# Designing an antibody against the bacterial protein YdfA

Target, YdfA (residues named without a prefix): MDEERVFSLSYEQLTRFAERRIRECNLDSQGAIYLCESAKAGAVLIFWHELAINGYASMNAIKRQELIDADFQRLRKLIWPEDDR

Starting antibody Fv (heavy chain H: and light chain L:, each numbered sequentially): VH: EVQLQESGPSLVKPSQTLSLTCSVTGDSFFFPVVSWIRKFPGNKLEYMGYINYKDKTEYHPSLKSRISITRDTSKNQHYLQLSSVTTEDTATYYCANFPNGYWGEGTLVTVSA VL: DIVLTQSPATLSVTPGDSVSLSCRASQSVSSYLHWYQQKSHESPRLLIKYATTLESGIPSRFSGSGSGTDFTLSINSVETEDFGMYFCQQLGGDPVTFGGGTKLEIK

Structure prediction before any mutation:
């Protein structure tokens, strides 16, 4: 691999795409469908997090960390709420 | 990065309760749903059930009267109990976040008089 | 329960051959079918999720196809590390079930 191609998305676009895909999962299901849908949503969250951490080259590191942590917790709670609902 | 490890007795007598522990380490924060699966002699796999982030459980209907899956979030441990075992419960038992591809190493449990 | 029938039960090949493994469901599971590899004394390894999606870290010689009731795992140019058991698993209906497996062995 001689050169890497570069593309761009804003952090907000990336996060919005991840949130949309998570919200499309049927997380109110049970049994086999729930296992499948929660795994899909979890995979989106992990991929978003990897991209967010590695795509921050032009942002202030402290502000970047705070933003990513806040959105991670918010997106995670869409999948696995810790409080009773 | 996520590791699951089963532990417990390798030999259980008929009519007793089989009890296993699954210890989860690494990035378990991302995958709080753990399932139990067993593999019988002859390579037949059986899904047993899961426990989720709110302690809601779903069990295989054939096991529902004998199975209990619980967890302790402070220890990152999940527990399987299977009561009234027979020799037909002899199997290798796995804990897993299996839709995501993370399985424990498995532990062989033999039910023998 | 949804029965998954894998064929053949055993497949003997020489490294470099290309092979296809079949998994047939007793009723539609849509695309909710996963493929696993399990070698002796190891845990199952996820290869293909949702019938066609290659799991991260799995060689591109593996591919999956099918939907509904008929599914295929293909291995293009089998390597020596590919020998072992292959299982399909459905999550399209309750309870979750697995196929009986196909043993891929050296000829």
């Amino acid at each position: 691999m001689d050169e890497e191609r570069v593309f761009s998305l804003s952090y907000e676009q990336l996060t919005r795409f991840a949130e949309r895909r998570i919200r499309e999962c049927n997380l109110d299901s049970q049994g086999a469908i729930y296992l499948c849908e929660s795994a899909k949503a979890g995979a989106v969250l992990i991929f978003w997090h990897e991209l967010a951490i590695n795509g921050y080259a032009s942002m202030n590191a402290i502000k970047r960390q705070e933003l990513i942590d806040a959105d991670f917790q918010r997106l995670r709670k869409l999948i696995w709420p810790e409080d009773d609902r | 990065e996520v590791q699951l490890q089963e532990s417990g007795p390798s030999l259980v007598k008929p009519s007793q309760t089989l009890s296993l522990t699954c210890s989860v380490t690494g990035d378990s924060f991302f995958f709080p749903v753990v399932s139990w699966i067993r593999k019988f002699p002859g390579n037949k796999l059986e899904y047993m059930g899961y426990i989720n982030y709110k302690d809601k459980t779903e069990y295989h209907p054939s096991l529902k009267s004998r199975i209990s899956i619980t967890r302790d979030t402070s220890k990152n441990q999940h527990y399987l109990q299977l009561s009234s075992v027979t020799t037909e419960d002899t199997a290798t038992y796995y804990c897993a976040n299996f839709p995501n591809g993370y399985w424990g190493e498995g532990t062989l449990v033999t039910v023998s008089a | 329960d949804i029965v998954l029938t894998q064929s053949p039960a055993t497949l003997s090949v020489t490294p470099g051959d290309s092979v296809s493994l079949s998994c047939r469901a007793s009723q539609s599971v849509s695309s909710y079918l996963h493929w696993y590899q399990q070698k002796s004394h190891e845990s199952p390894r996820l290869l293909i999720k949702y019938a066609t999606t290659l799991e991260s870290g799995i060689p591109s010689r593996f591919s999956g196809s099918g939907s509904g009731t008929d599914f295929t795992l293909s291995i293009n140019s089998v390597e020596t590390e590919d020998f072992g058991m292959y299982f399909c698993q459905q999550l399209g209906g309750d309870p979750v079930t697995f196929g009986g497996g196909t043993k891929l062995e050296i000829k």

All structures and binding effects described here are computed, and none has been measured.

## The heavy-chain loops and their light-chain neighbors

What happens with phenylalanine in place of H:Pro32, arginine in place of H:Glu58 and phenylalanine in place of L:Tyr32? Predicted binding is weaker, so the starting design remains the template for further edits. In that design, H:Pro32 rests against Trp80, H:Glu58 grazes Gln30 and Gly31, and L:Tyr32 lies on Ile33 and Cys36. The mutant cannot be placed reliably on the target, leaving the responsible edit unknown.

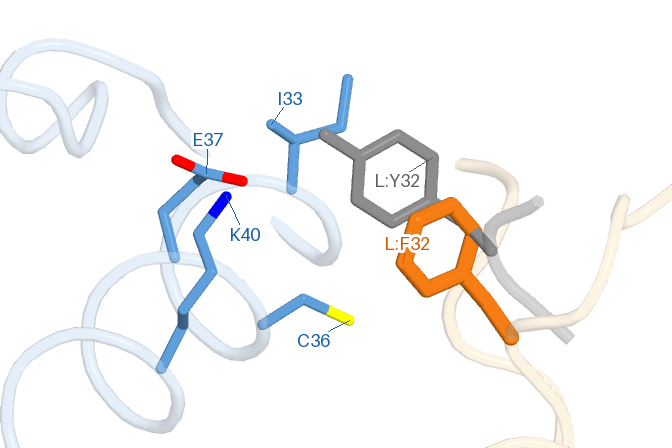
Phenylalanine in place of L:Tyr32, with Ile33, Cys36, Glu37 and Lys40; close-ups show the old side chain in gray, the new one in orange and target residues in blue. In every panel, a dashed line is a polar contact in that particular model; a bond that most other predictions lack is treated as absent in the text.

How does the design fare with tyrosine in place of H:Phe31 and aspartate in place of H:Glu58? It ranks higher and becomes the template. The shorter acid, in CDR-H2, settles against Gln30 and Gly31, which glutamate only brushed. In CDR-H1, however, the tyrosine gives up phenylalanine's contact with Ile46 and finds no lasting partner. H:Phe29 also leaves Arg76, and L:Asp94 leaves Gly31. The closer fit of H:Asp58 may help, but neither edit is tested alone.

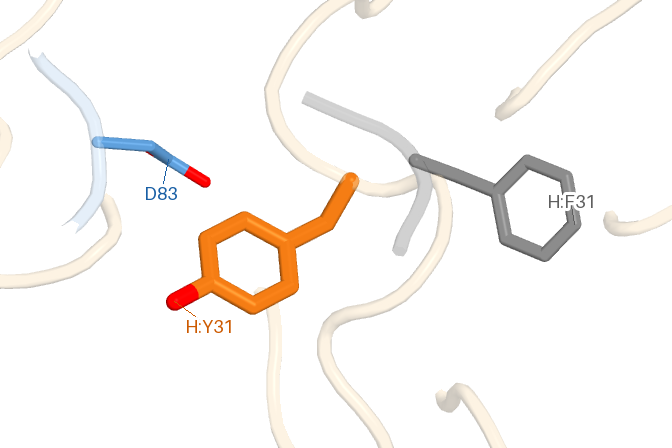
Tyrosine in place of H:Phe31, with Asp83, the old binder overlaid on the new pose.

What about aspartate in place of H:Pro32, with glutamate in place of H:Asp58? The pair is predicted to be tolerated, with no clear gain, and is not kept. H:Asp32 preserves the contact with Trp80 and forms hydrogen bonds to it and Tyr34, which proline's side chain cannot do. Meanwhile, H:Glu58 touches Gly31 but not Gln30, and H:Tyr50 loses its hydrogen bond to the Gly31 backbone. Gains and losses may cancel.

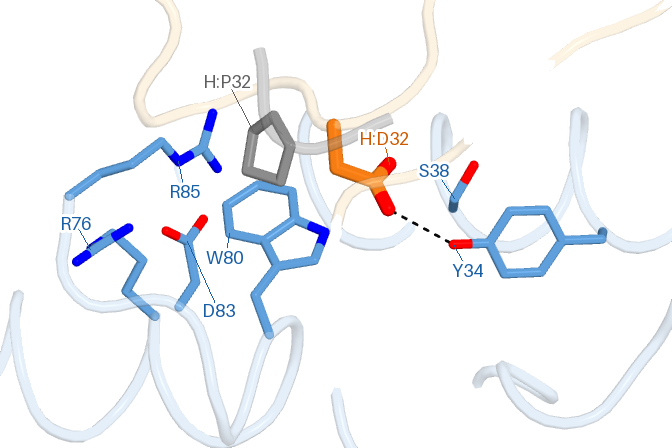
Aspartate in place of H:Pro32, with Tyr34, Ser38, Arg76 and Trp80.

What follows from lysine in place of H:Tyr31 and valine in place of H:Tyr53? The ranking hardly moves, and the template stands. The lysine residue reaches Trp80, adding a backbone hydrogen bond, but brings its positive charge close to Arg76. Valine retains tyrosine's contacts with Trp80 and Pro81, suggesting that a smaller nonpolar group can serve here. Elsewhere, H:Lys54 gains a salt bridge to Asp28, while H:Pro32 slips off Trp80.

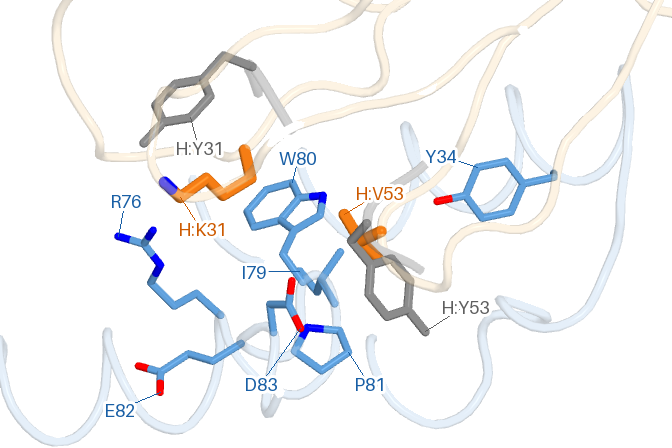
Valine in place of H:Tyr53 and lysine in place of H:Tyr31, with Arg76, Trp80 and Pro81.

How do valine in place of H:Phe30 and tyrosine in place of L:Leu91 affect the design? Predicted binding is weaker, and both are dropped. Valine keeps Ile46 but trades Gly42 for Phe72. In CDR-L3, leucine lay against Leu35 and Cys36, whereas tyrosine meets only Ala32. Losing that nonpolar fit against the target's helix is a plausible cost, although the smaller H:Val30 could also contribute.

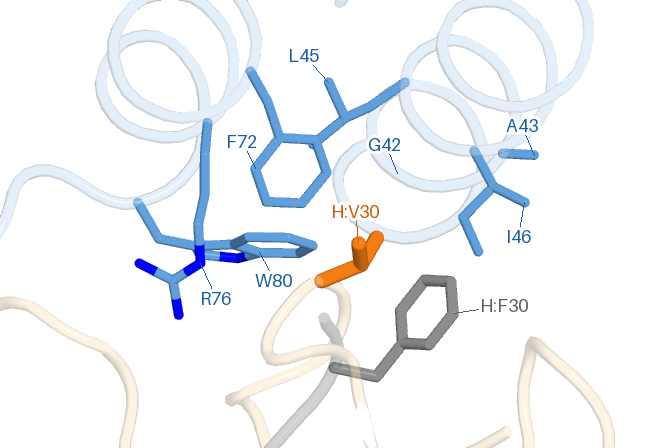
Valine in place of H:Phe30, with Gly42, Ile46 and Phe72.

What comes of methionine in place of H:Phe29 and aspartate in place of L:Tyr50? This mutant ranks lower and is set aside. Flexible methionine holds phenylalanine's contacts with Ile46 and Phe72 and adds His49. In CDR-L2, the tyrosine lightly touched Cys36 and Ala39, and aspartate makes no persistent contact. A short, charged group may suit that nonpolar patch poorly, but the two effects cannot be separated.

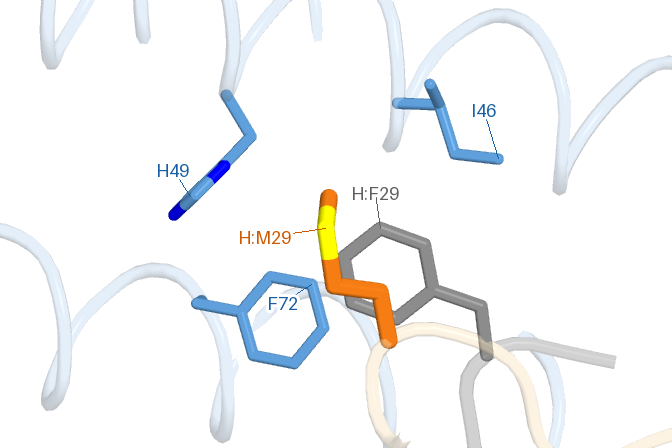
Methionine in place of H:Phe29, with Ile46, His49 and Phe72.

What does aspartate in place of L:Tyr32 do alone? It is predicted to be tolerated, and the template is unchanged. The CDR-L1 ring lay against Cys36, which the shorter acid only skims. Nearby, L:Leu91 picks up Ala32 and L:Asp94 regains Gly31. The ring seems dispensable in this template, perhaps because its neighbors compensate.

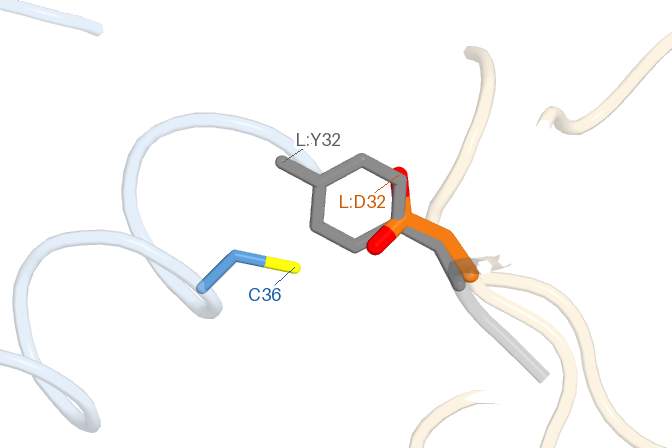
Aspartate in place of L:Tyr32, with Cys36.

## Around Leu35 and the CDR-H1 edge

What is the effect of glycine in place of H:Tyr31, leucine in place of H:Tyr50 and valine in place of H:Pro99? The combination is predicted to be damaging and is discarded. H:Tyr31 had no stable partner, but H:Tyr50 covered Gly31, Tyr34 and Leu35 and hydrogen-bonded to the Gly31 backbone. H:Pro99, in CDR-H3, touched Leu35 and Ala39. The mutant has no dependable pose. Losing the well-connected H:Tyr50 is one possible cause, and altered loop flexibility another.

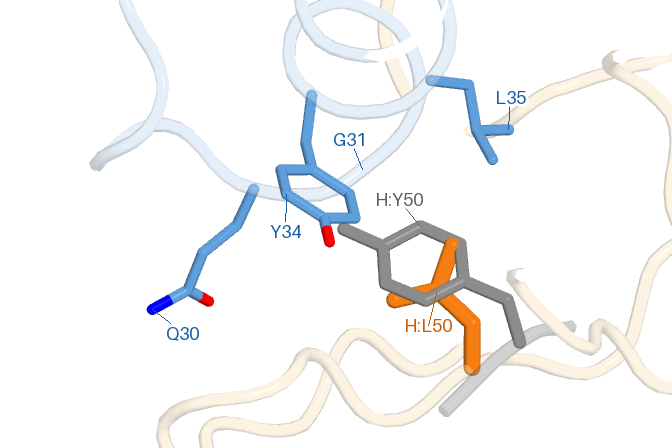
Leucine in place of H:Tyr50, with Gln30, Gly31, Tyr34 and Leu35.

Does tyrosine in place of H:Ser28 change anything? Predicted binding is about the same, so serine stays. It only just reached Arg76, and the larger ring finds no consistent contact, though H:Asn100 gains one with Ala39. This position probably lies too far out for added bulk to matter.

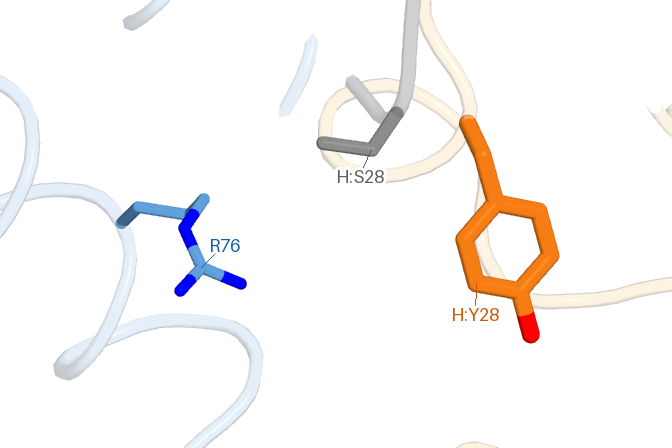
Tyrosine in place of H:Ser28, with Arg76.

What of leucine in place of H:Phe30, isoleucine in place of H:Ser35 and histidine in place of H:Asp58? The mutant ranks level with the template and is not adopted. Leucine keeps Ile46 but loses Gly42, and histidine meets Gln30 and Gly31 as aspartate did. Isoleucine turns serine's faint touch on Leu35 into a fuller contact. H:Val33 also gains Leu35 while framework residue H:Tyr47 loses it, so the nonpolar contacts seem mostly redistributed.

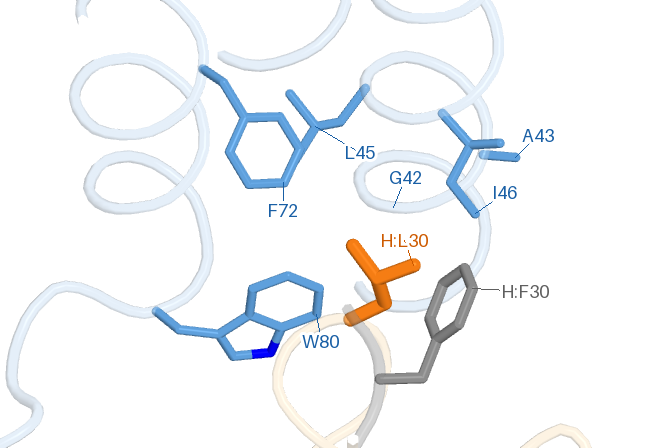
Leucine in place of H:Phe30, with Gly42, Ile46 and Phe72.

How does isoleucine in place of H:Tyr50 fare? Predicted binding is much weaker, and tyrosine is retained. No trustworthy pose emerges for the mutant. Isoleucine offers neither the broad ring that spanned Gly31, Tyr34 and Leu35 nor a hydroxyl for the Gly31 backbone. Together with the earlier leucine mutant, this single edit suggests that hydrophobicity alone is insufficient here.

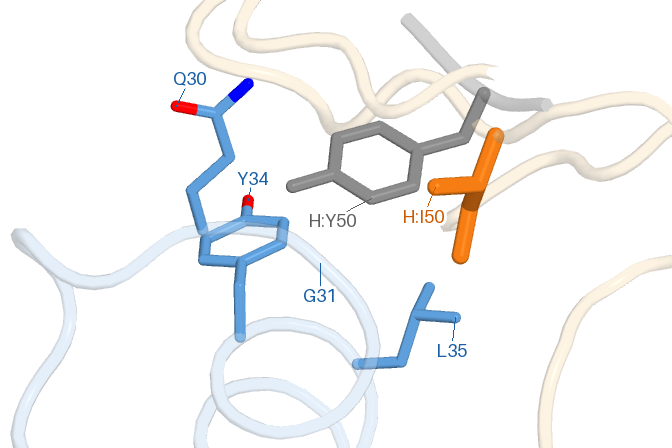
Isoleucine in place of H:Tyr50, with Gln30, Gly31, Tyr34 and Leu35, the mutant overlaid on the earlier design's pose.

What happens with tyrosine in place of H:Phe29? The edit is predicted to be tolerated, without enough benefit to be kept. The ring stays against Phe72 and leaves Ile46, while a backbone hydrogen bond forms with Arg76. Exchanging a nonpolar contact for a polar one appears to be an even trade.

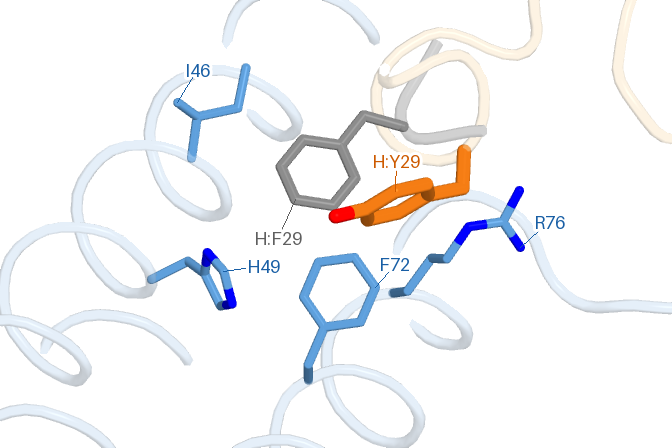
Tyrosine in place of H:Phe29, with Ile46, Phe72 and Arg76.

## CDR-H2, CDR-L3 and the target's loops

What results from aspartate in place of H:Phe30, leucine in place of H:Tyr53 and serine in place of L:Asp94? The mutant ranks far lower and is dropped. The original residues met Gly42 and Ile46, Trp80 and Pro81, and the Ala32 backbone, respectively. With all three changed, the binding pose is uncertain. A charge beside nonpolar Ile46 could be costly, but no edit can be singled out.

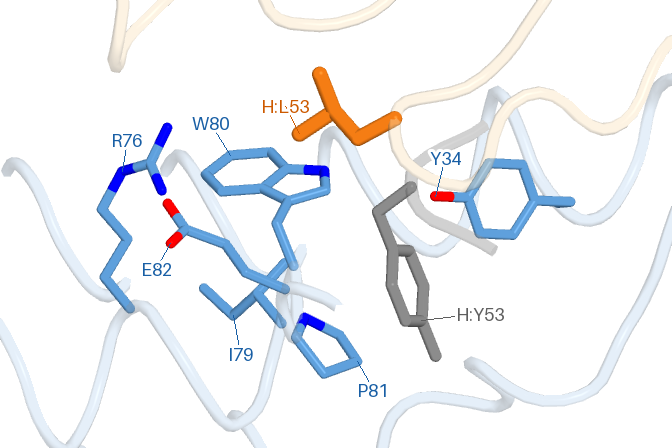
Leucine in place of H:Tyr53, with Tyr34, Trp80 and Pro81.

What about tryptophan in place of H:Val34, together with serine in place of L:Asp94? Predicted binding is weaker, so the template holds. Serine preserves aspartate's hydrogen bond to the Ala32 backbone, and H:Asn52 gains one to Tyr34. Neither H:Val34 nor its replacement makes lasting contact with the target. The contacts do not explain the decline; tryptophan might crowd the antibody's interior, or the lost charge might matter.

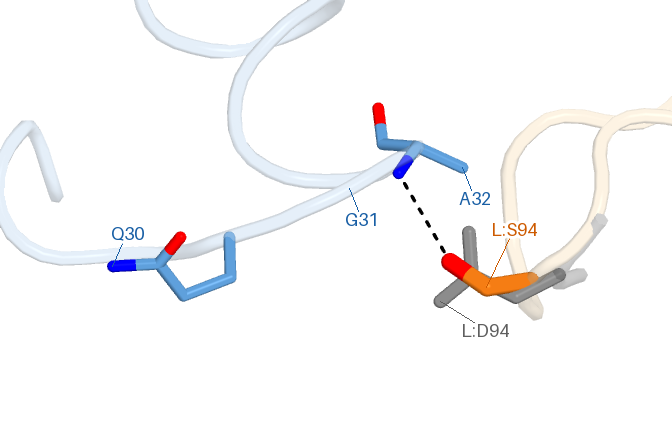
Serine in place of L:Asp94, with Gln30, Gly31 and Ala32.

How does the design respond to phenylalanine in place of H:Asn52? Predicted binding is much stronger, and this mutant becomes the template. Asparagine touched only Tyr34, whereas the ring lies against both Tyr34 and Leu35, a surface that plausibly suits an aromatic group better than a small amide.

The pose also shifts. H:Lys54 now contacts Glu82 and hydrogen-bonds to its backbone, H:Val33 moves from Tyr34 to Leu35, and H:Tyr47 leaves Leu35. H:Tyr50 loses its hydrogen bond to Gly31, hinting that its value lies more in its ring than in that bond.

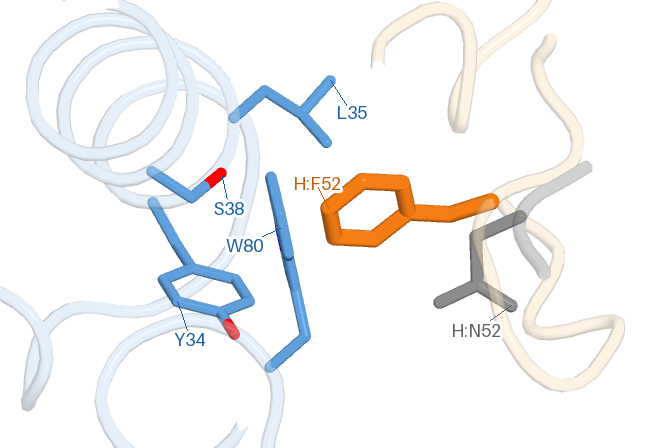
Phenylalanine in place of H:Asn52, with Tyr34, Leu35 and Trp80, the old binder overlaid on the new pose.

What comes of asparagine in place of H:Pro32, arginine in place of H:Lys54 and valine in place of H:Pro99? The set is predicted to be advantageous, and all three enter the template. Asparagine gives up proline's contact with Trp80. Arginine keeps lysine's interactions with Glu82 but not its salt bridge to Asp84, and valine meets Leu35 and Cys36 just as proline did.

The new contacts come from H:Tyr31, which hydrogen-bonds to Arg76 and rests against Arg76 and Trp80. H:Phe30 releases Ile46 and Trp80, and L:Tyr32 loses a contact with Glu37. Removing the neighboring proline may let H:Tyr31 turn toward the target, though the credit belongs to the edits jointly.

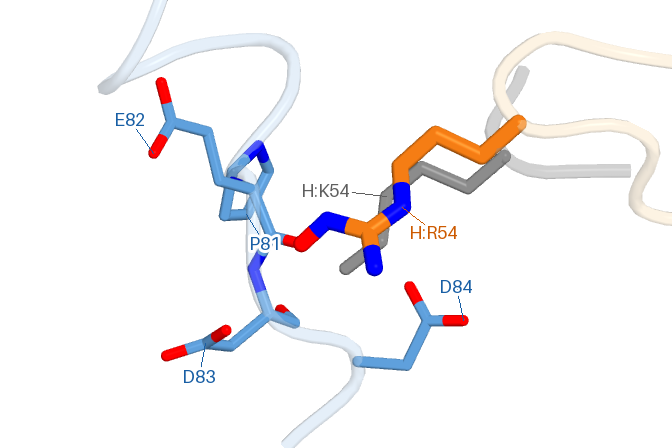
Arginine in place of H:Lys54, with Pro81, Glu82, Asp83 and Asp84.

What does phenylalanine in place of L:Asp94 bring? It is predicted to be severely damaging, and aspartate stays. The acid sat against Gly31 and hydrogen-bonded to the Ala32 backbone, while phenylalanine maintains neither contact. Exposed backbone amides at the start of a helix generally favor small hydrogen-bond acceptors, which may explain why serine could keep this bond and a bulky ring cannot.

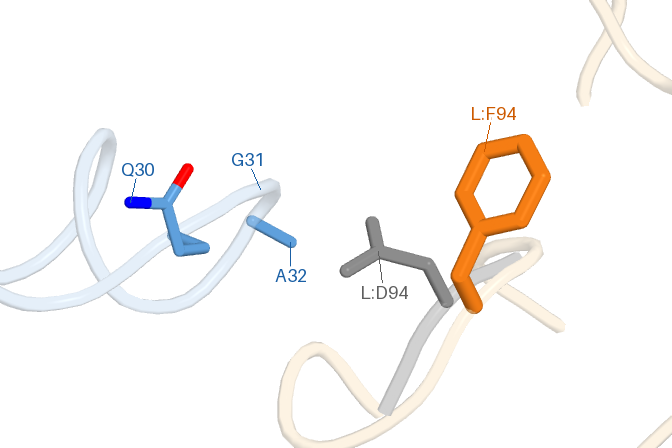
Phenylalanine in place of L:Asp94, with Gln30, Gly31 and Ala32.

What follows from tyrosine in place of H:Phe52, phenylalanine in place of H:Tyr53 and methionine in place of H:Asn100? This mutant ranks far lower and is not kept. In the template, H:Phe52 touches Tyr34, Leu35 and Trp80, but tyrosine retains only Leu35. H:Phe53 stays on Trp80 yet lacks the hydrogen bond to the Pro81 backbone. Methionine loses asparagine's slight contact with Ala39, and H:Tyr31 lets go of Arg76. The placement of hydroxyls in CDR-H2 may matter greatly, although the edits are not tested separately.

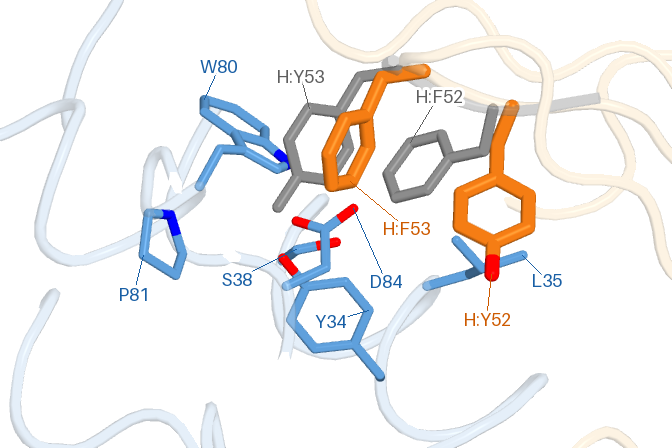
Phenylalanine in place of H:Tyr53 and tyrosine in place of H:Phe52, with Tyr34, Leu35, Trp80 and Pro81.

## The interface as a whole

The best design carries H:Tyr31, H:Asn32, H:Phe52, H:Arg54, H:Asp58 and H:Val99. Its predicted binding is much stronger than the starting design's, and its interface is modelled with confidence.

Its sequence is: VH: EVQLQESGPSLVKPSQTLSLTCSVTGDSFFYNVVSWIRKFPGNKLEYMGYIFYRDKTDYHPSLKSRISITRDTSKNQHYLQLSSVTTEDTATYYCANFVNGYWGEGTLVTVSA VL: DIVLTQSPATLSVTPGDSVSLSCRASQSVSSYLHWYQQKSHESPRLLIKYATTLESGIPSRFSGSGSGTDFTLSINSVETEDFGMYFCQQLGGDPVTFGGGTKLEIK

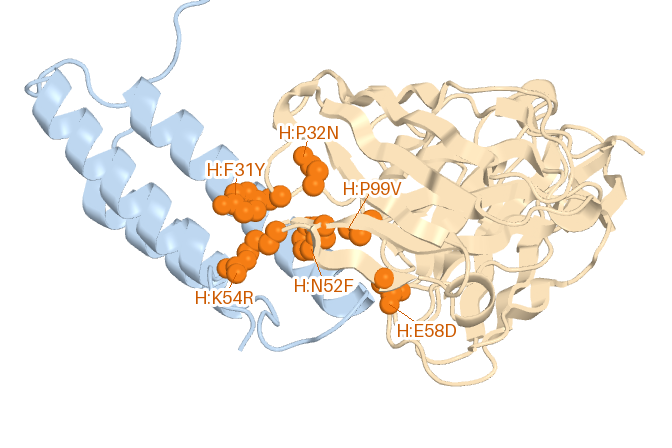
The whole final complex, with the target in pale blue, the binder in pale orange and side chains that differ from the start as orange spheres.

The predictions favor aromatic and nonpolar cover for Tyr34, Leu35, Cys36 and Trp80. Single edits give the firmest support to phenylalanine at H:52 and tyrosine at H:50. H:Phe98, H:Val99 and L:Leu91 add nonpolar contacts along the helix, flanked by L:Tyr32 and L:Tyr50.

Around this core, the predictions favor well-placed polar groups. A small acceptor, L:Asp94, meets the Ala32 backbone. H:Tyr31 and H:Tyr53 hydrogen-bond to Arg76 and the Pro81 backbone while resting on Trp80. The basic H:Arg54 and H:Lys56 face the acidic tail, at Glu82 and Asp84.

The clearest things to avoid are a branched aliphatic residue at H:50 and a bulky nonpolar ring at L:94. On the weaker evidence of combined edits, the predictions also discourage adding a hydroxyl at H:52, removing one at H:53, and placing acids against the nonpolar patches reached by H:30 and L:50.